The surface that this nanobody covers on its target, a PhnB-like domain-containing protein, is a stretch of β-strands bordered by a short helix and several loops. It mixes methionines and aromatic rings with histidines and small polar side chains.

Target sequence: MAPLLNPYLNFDGNAREAMEYYKEVFGGDLNLHTFGEMGGGAGQEYADKIMHGMLTTPDGFTIMGSDGPPGMEYASGNNFAVSLSGEEEDTLRRYWEKLSDGGQVSVPLERQMWGDVFGMCTDRFGVPWMVNISTPQG

Starting nanobody: EVQLVESGGGLVQTGGSLRLSCTASGSISGFGYIGWYRQVPGTQYELVAGIYKGYYKLYEDSVKGRFTISRDNAKNTLYLQMNSLKPEDTGMYYCAGLNPLTNELSWGQGTQVTVSS

Each chain is numbered sequentially, without an antibody numbering scheme. The target's strands carry Y8, N10, H33, M51, H52, M64 and S66, its helix carries F35, E37 and M38, and its loops include G40, Q44, P69 and M72. Every structure and outcome here is a computed prediction, untested by experiment.

Each design is made from the baseline, the best design so far, and compared with it. The first baseline is the starting nanobody, which cannot be placed on the target with confidence.

The first design makes L105E in the binder's CDR3 and is predicted to leave binding about the same. A hydrophobic side chain becomes an acidic one, but neither version has a reliable pose, so there are no contacts to interpret.

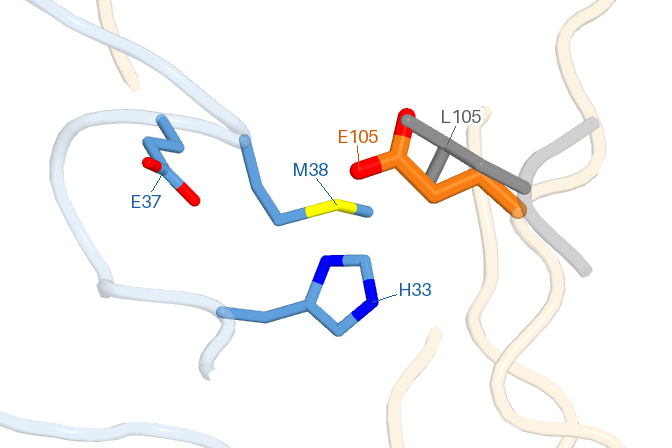
The L105E substitution, with the old side chain in gray, the new one in orange and target residues H33, E37 and M38 in blue. In every panel, a dashed line is a polar contact in that particular model; the description keeps to bonds found in a majority of the models.

Y33R in CDR1, together with Y52N in CDR2, is predicted to impair binding. Removing both rings may take away surface that could be buried, though with the pose uncertain before and after, that is only a guess. The baseline stays.

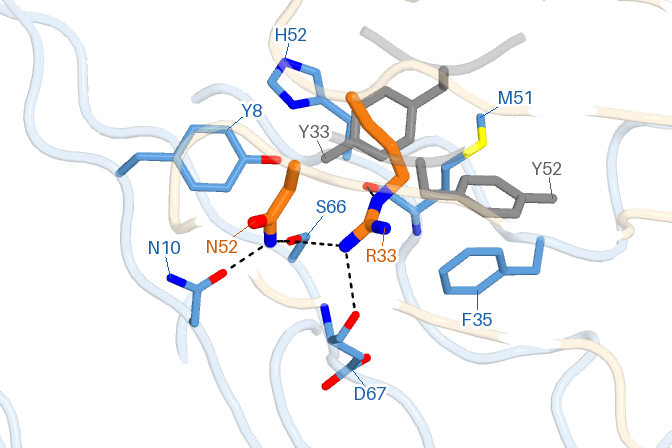
Y33R and Y52N, shown with target residues including F35, M51, H52 and S66.

Pairing Y52S in CDR2 with P100L in CDR3 brings no predicted change. Serine is much smaller than tyrosine, and leucine frees a backbone that proline restricts, yet the binder's placement remains unresolved.

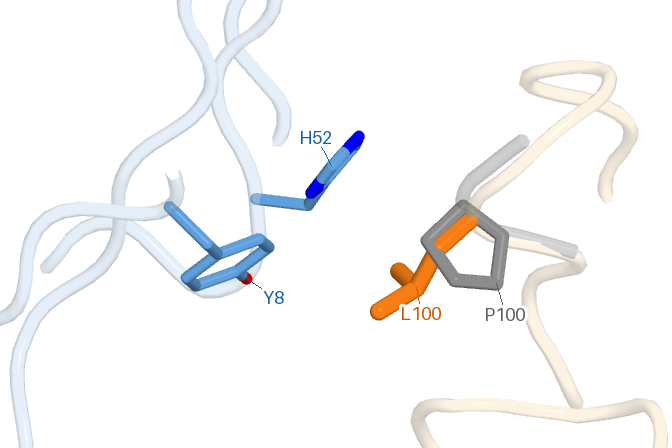
P100L, shown with target Y8 and H52.

L105F in CDR3 is expected neither to help nor to hurt. Whereas the leucine had no dependable placement, the phenylalanine is modelled against target H33, E37 and M51. A plausible contact does not by itself make a better design, and the substitution is not kept.

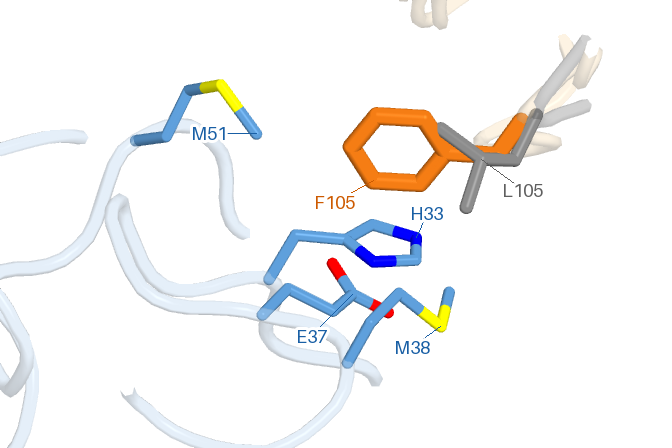
L105F, shown with target H33, E37, M38 and M51.

With Y33T in CDR1 and K53Q in CDR2, predicted binding stays level. A ring and a positive charge give way to neutral polar groups, and no trustworthy pose emerges.

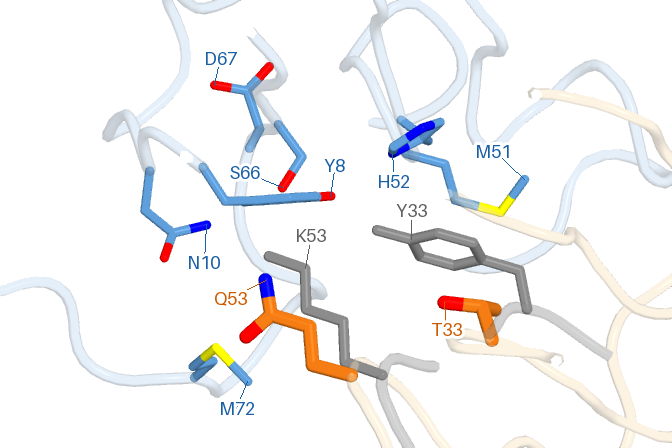
K53Q and Y33T, shown with target residues including Y8, N10, M51 and S66.

The next design combines K53R in CDR2 with N103Q in CDR3, and the prediction hardly moves. Both substitutions lengthen a side chain while preserving its character, and neither settles where the binder sits.

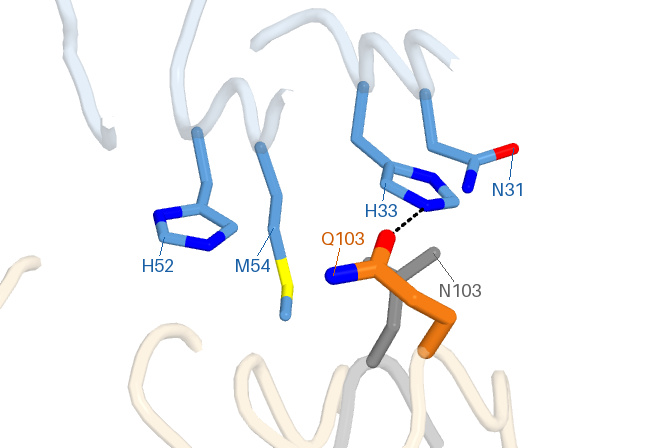
N103Q, shown with target N31, H33, H52 and M54.

Y33F in CDR1 plus P100K in CDR3 is predicted to make little difference. One removes a hydroxyl and the other adds a long, flexible, charged side chain. The pose is still uncertain, and the starting nanobody remains the baseline.

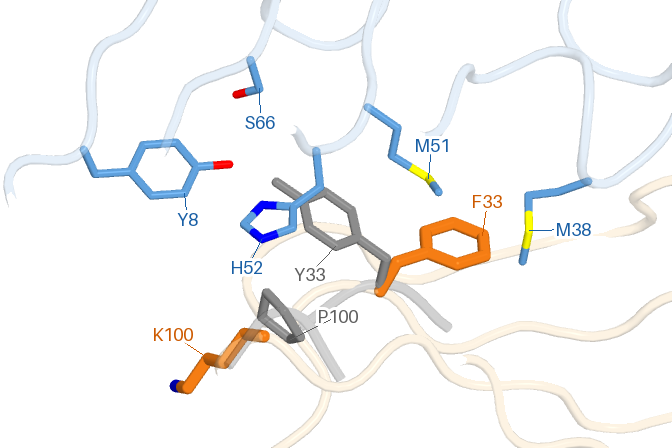
Y33F and P100K, shown with target Y8, M38, M51, H52 and S66.

G32V in CDR1 plus P100K in CDR3 is predicted to improve binding. The binder now takes a defined pose. Its V32 rests against target H52, while its K100 lies against target Y8 and M64 and makes a backbone hydrogen bond to H52. Lysine can pack this way because most of its length is hydrocarbon.

P100K brought no gain alongside Y33F, so its partner appears to matter. Valine adds nonpolar surface and may steady a loop that glycine leaves flexible, but it is not tried alone. Both substitutions enter the new baseline.

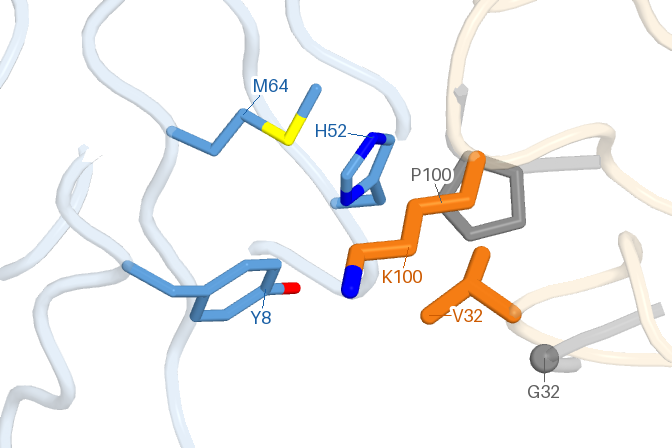
P100K and G32V, shown with target Y8, H52 and M64.

Making Y33K in CDR1 and K53N in CDR2 gives a predicted loss. In the baseline, binder Y33 packs against target M38 and M51, and binder K53 runs along target Y8 and hydrogen-bonds to N10 and S66. After the substitutions, the pose is no longer reliable. A charge probably suits the methionines poorly, and asparagine may be too short to reach lysine's partners. Either could be responsible.

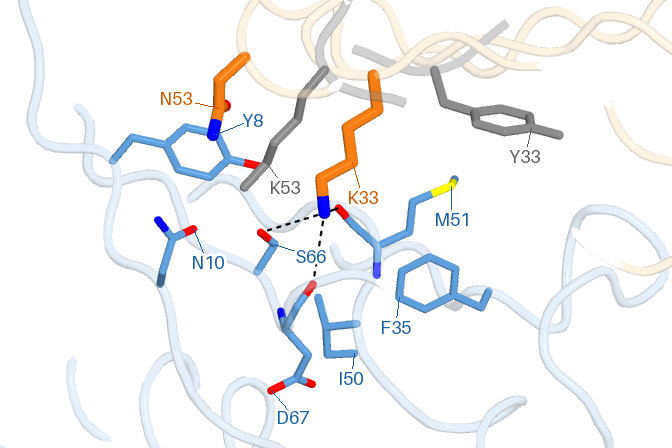
Y33K and K53N, shown with target residues including Y8, N10, F35, M51 and S66.

A96G and N99K, both in CDR3, leave predicted binding where it was. Binder position 96 only grazes target M38, and position 99 only grazes target H52, before and after. Such marginal contact may explain the tolerance, and neither substitution is retained.

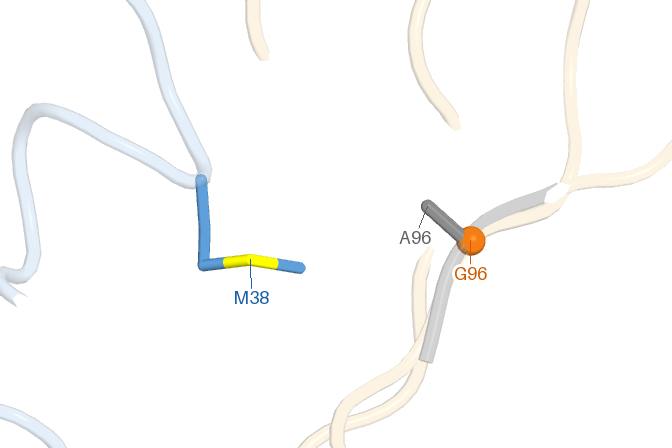
A96G, shown with target M38.

V32S in CDR1 with K53H in CDR2 is expected to hurt. Serine scarcely reaches target H52, where valine packed. Histidine still lies against target Y8 and hydrogen-bonds to it, but lysine's bonds to N10 and S66 are gone. Binder K100 also loses its packing with target Y8 and M64, which suggests that the loops depend on one another at this patch.

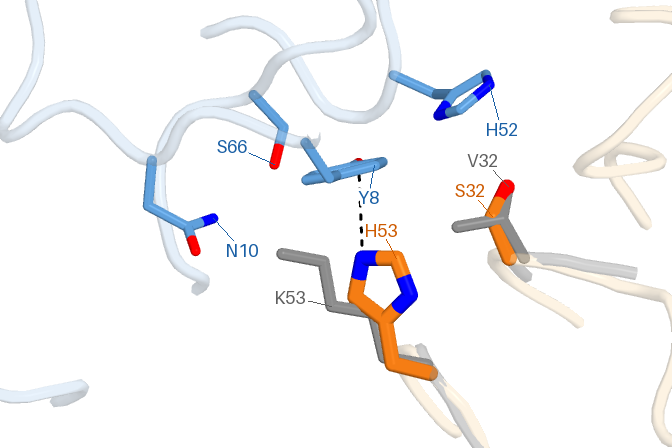
K53H and V32S, shown with target Y8, N10, H52 and S66.

For L101K and L105P in CDR3, the prediction is essentially unchanged. Binder L101 only brushed target L4, M54 and M64, whereas lysine packs against L4. Proline gives up the contact of binder L105 with target M38 and merely skims H33, while binder Y52 gains contact with target M72. These shifts may offset each other, and the baseline stands.

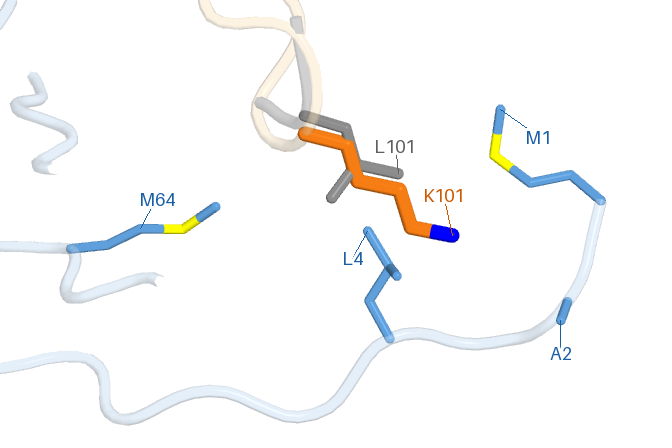
L101K, shown with target M1, A2, L4 and M64.

Y56R and L58P in CDR2 are predicted to be neutral. Binder Y56 lay against target P69 and M72, and L58 lightly touched P69, but neither replacement holds a consistent contact. Binder Y52 also loses its hydrogen bond to the backbone of target D67. The contacts do not explain why this costs so little, and the pair is not adopted.

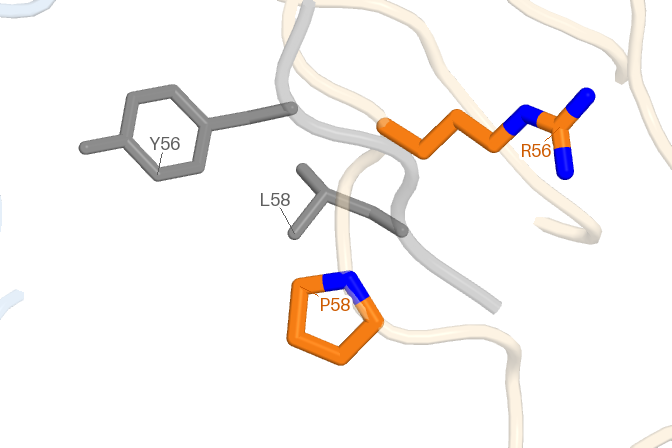
Y56R and L58P, with the old binder laid onto the new pose and no target residue close enough to be drawn.

Y52Q, alone in CDR2, yields a predicted gain. The tyrosine packed against target F35, M51 and P69, and hydrogen-bonded to S66 and the backbones of M51 and D67. Glutamine keeps those hydrogen bonds without the ring's packing. Elsewhere, binder V32 gains contact with target Y8, binder Y33 meets target F35, and the backbone of binder L47 bonds to target Q44. Binder N103 loses its contacts with target N31 and M54.

A reasonable inference is that the slimmer, more flexible amide satisfies the same polar groups while letting CDR1 settle closer. Y52Q joins the baseline.

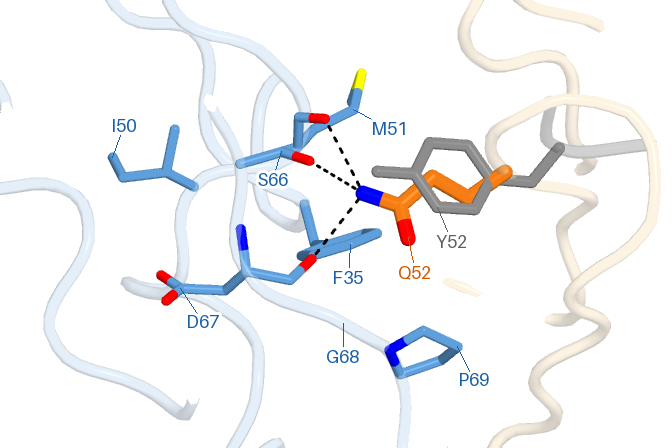
Y52Q, shown with target residues including F35, M51, S66, D67 and P69.

Combining V32S in CDR1 with K57F in CDR2 produces a large predicted loss. Serine keeps valine's contact with target H52 but not with Y8, and binder K100 comes away from target M64. Binder K57 only brushed target P69, and phenylalanine finds no lasting partner. Both designs containing V32S fare worse and disturb K100, which points toward a role for valine, although neither separates it from the accompanying substitution.

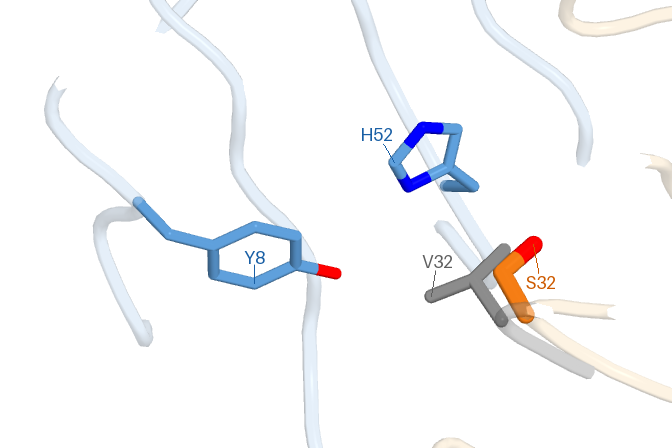
V32S, shown with target Y8 and H52.

L98Q in CDR3 is predicted to impair binding. Both side chains pack against target H33, M51 and H52, so the difference probably lies in their chemistry: an amide sheds water on burial and here gains no hydrogen bond to the target in return. Binder D61 also comes close to target E45, and repulsion between these acids may add to the cost. Leucine stays.

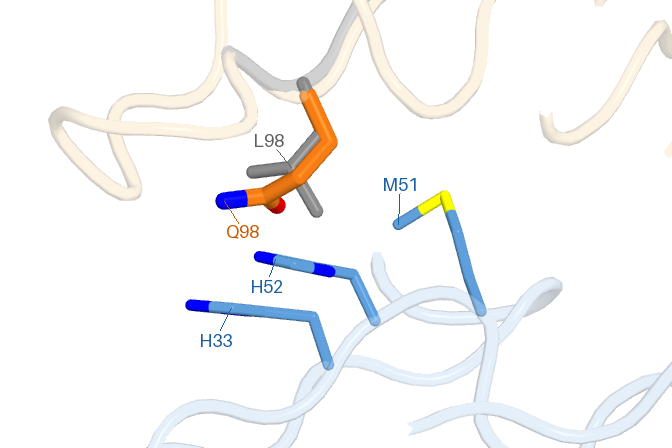
L98Q, shown with target H33, M51 and H52.

Y33F in CDR1 with L105I in CDR3 is expected to help. Phenylalanine keeps tyrosine's packing against target F35 and M51, nonpolar neighbours that may favor a ring without a hydroxyl. Binder L105 has no persistent contact in this baseline, whereas isoleucine reaches target M38, and binder N103 gains packing with target H33. The credit cannot be divided, and both substitutions are carried forward.

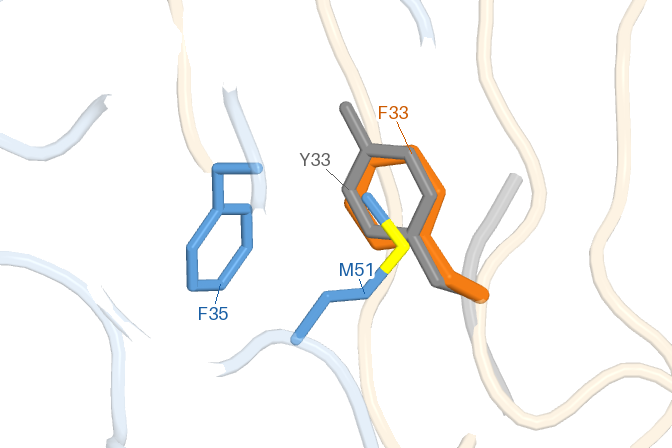
Y33F, shown with target F35 and M51.

F33Y in CDR1 with L58D in CDR2 gives a predicted loss. The restored tyrosine still meets target F35 and M51. Binder L58, however, now packs against target F35 in the baseline, and aspartate does not. The framework loses the backbone hydrogen bond between binder Y45 and target G40, and the bond between binder E60 and target Q44. Binder N103 trades packing with target H33 for a backbone hydrogen bond.

The hydroxyl, the acid or both may be at fault. Proline was tolerated at binder position 58 when the leucine was barely engaged, so that position's importance may have grown as the pose shifted.

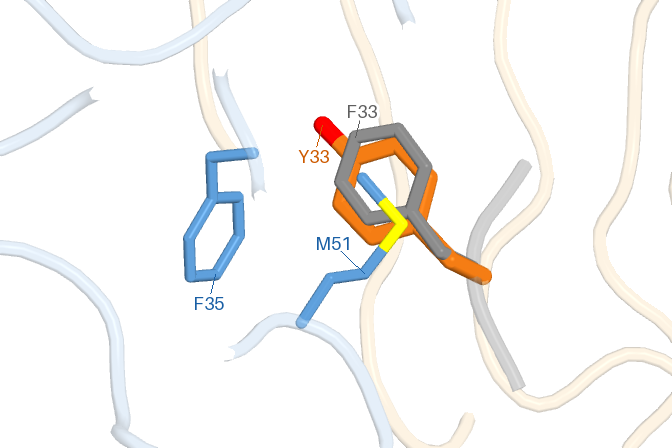
F33Y, shown with target F35 and M51.

The best design overall carries G32V, Y33F, Y52Q, P100K and L105I. It is predicted to bind far better than the starting nanobody, with moderate confidence in the modelled interface.

Its sequence: EVQLVESGGGLVQTGGSLRLSCTASGSISGFVFIGWYRQVPGTQYELVAGIQKGYYKLYEDSVKGRFTISRDNAKNTLYLQMNSLKPEDTGMYYCAGLNKLTNEISWGQGTQVTVSS

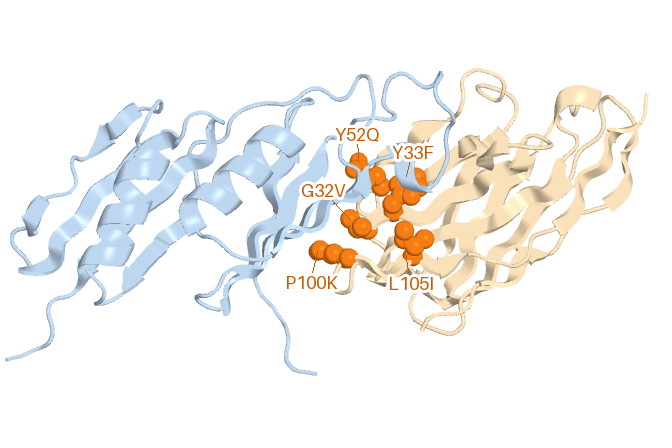
The whole final complex, with the target in pale blue, the binder in pale orange and the side chains that differ from the start as orange spheres.

The predictions favor a binder that covers this target's rings and methionines with nonpolar surface. That means valine at binder position 32 against target Y8 and H52, phenylalanine at 33 against F35 and M51, leucine at 98 against H33, M51 and H52, and the long chain of lysine at 100 against Y8 and M64. Binder I105 joins the framework's Y37 and W107 around target M38, and binder L58 helps cover target F35.

Polar side chains are favored where they have partners. Binder Q52 bonds to the backbone of target M51 and D67, binder K53 reaches target N10 and S66, and the framework's E60 bonds to target Q44. Binder positions 56, 96, 99 and 101 appear more forgiving of the replacements tried.

The clearest preferences, each shown by a single substitution, are glutamine over tyrosine at binder position 52 and leucine over glutamine at 98. On the weaker evidence of paired substitutions, the predictions also favor avoiding serine at 32, a positive charge at 33, asparagine or histidine at 53, phenylalanine at 57 and an acid at 58.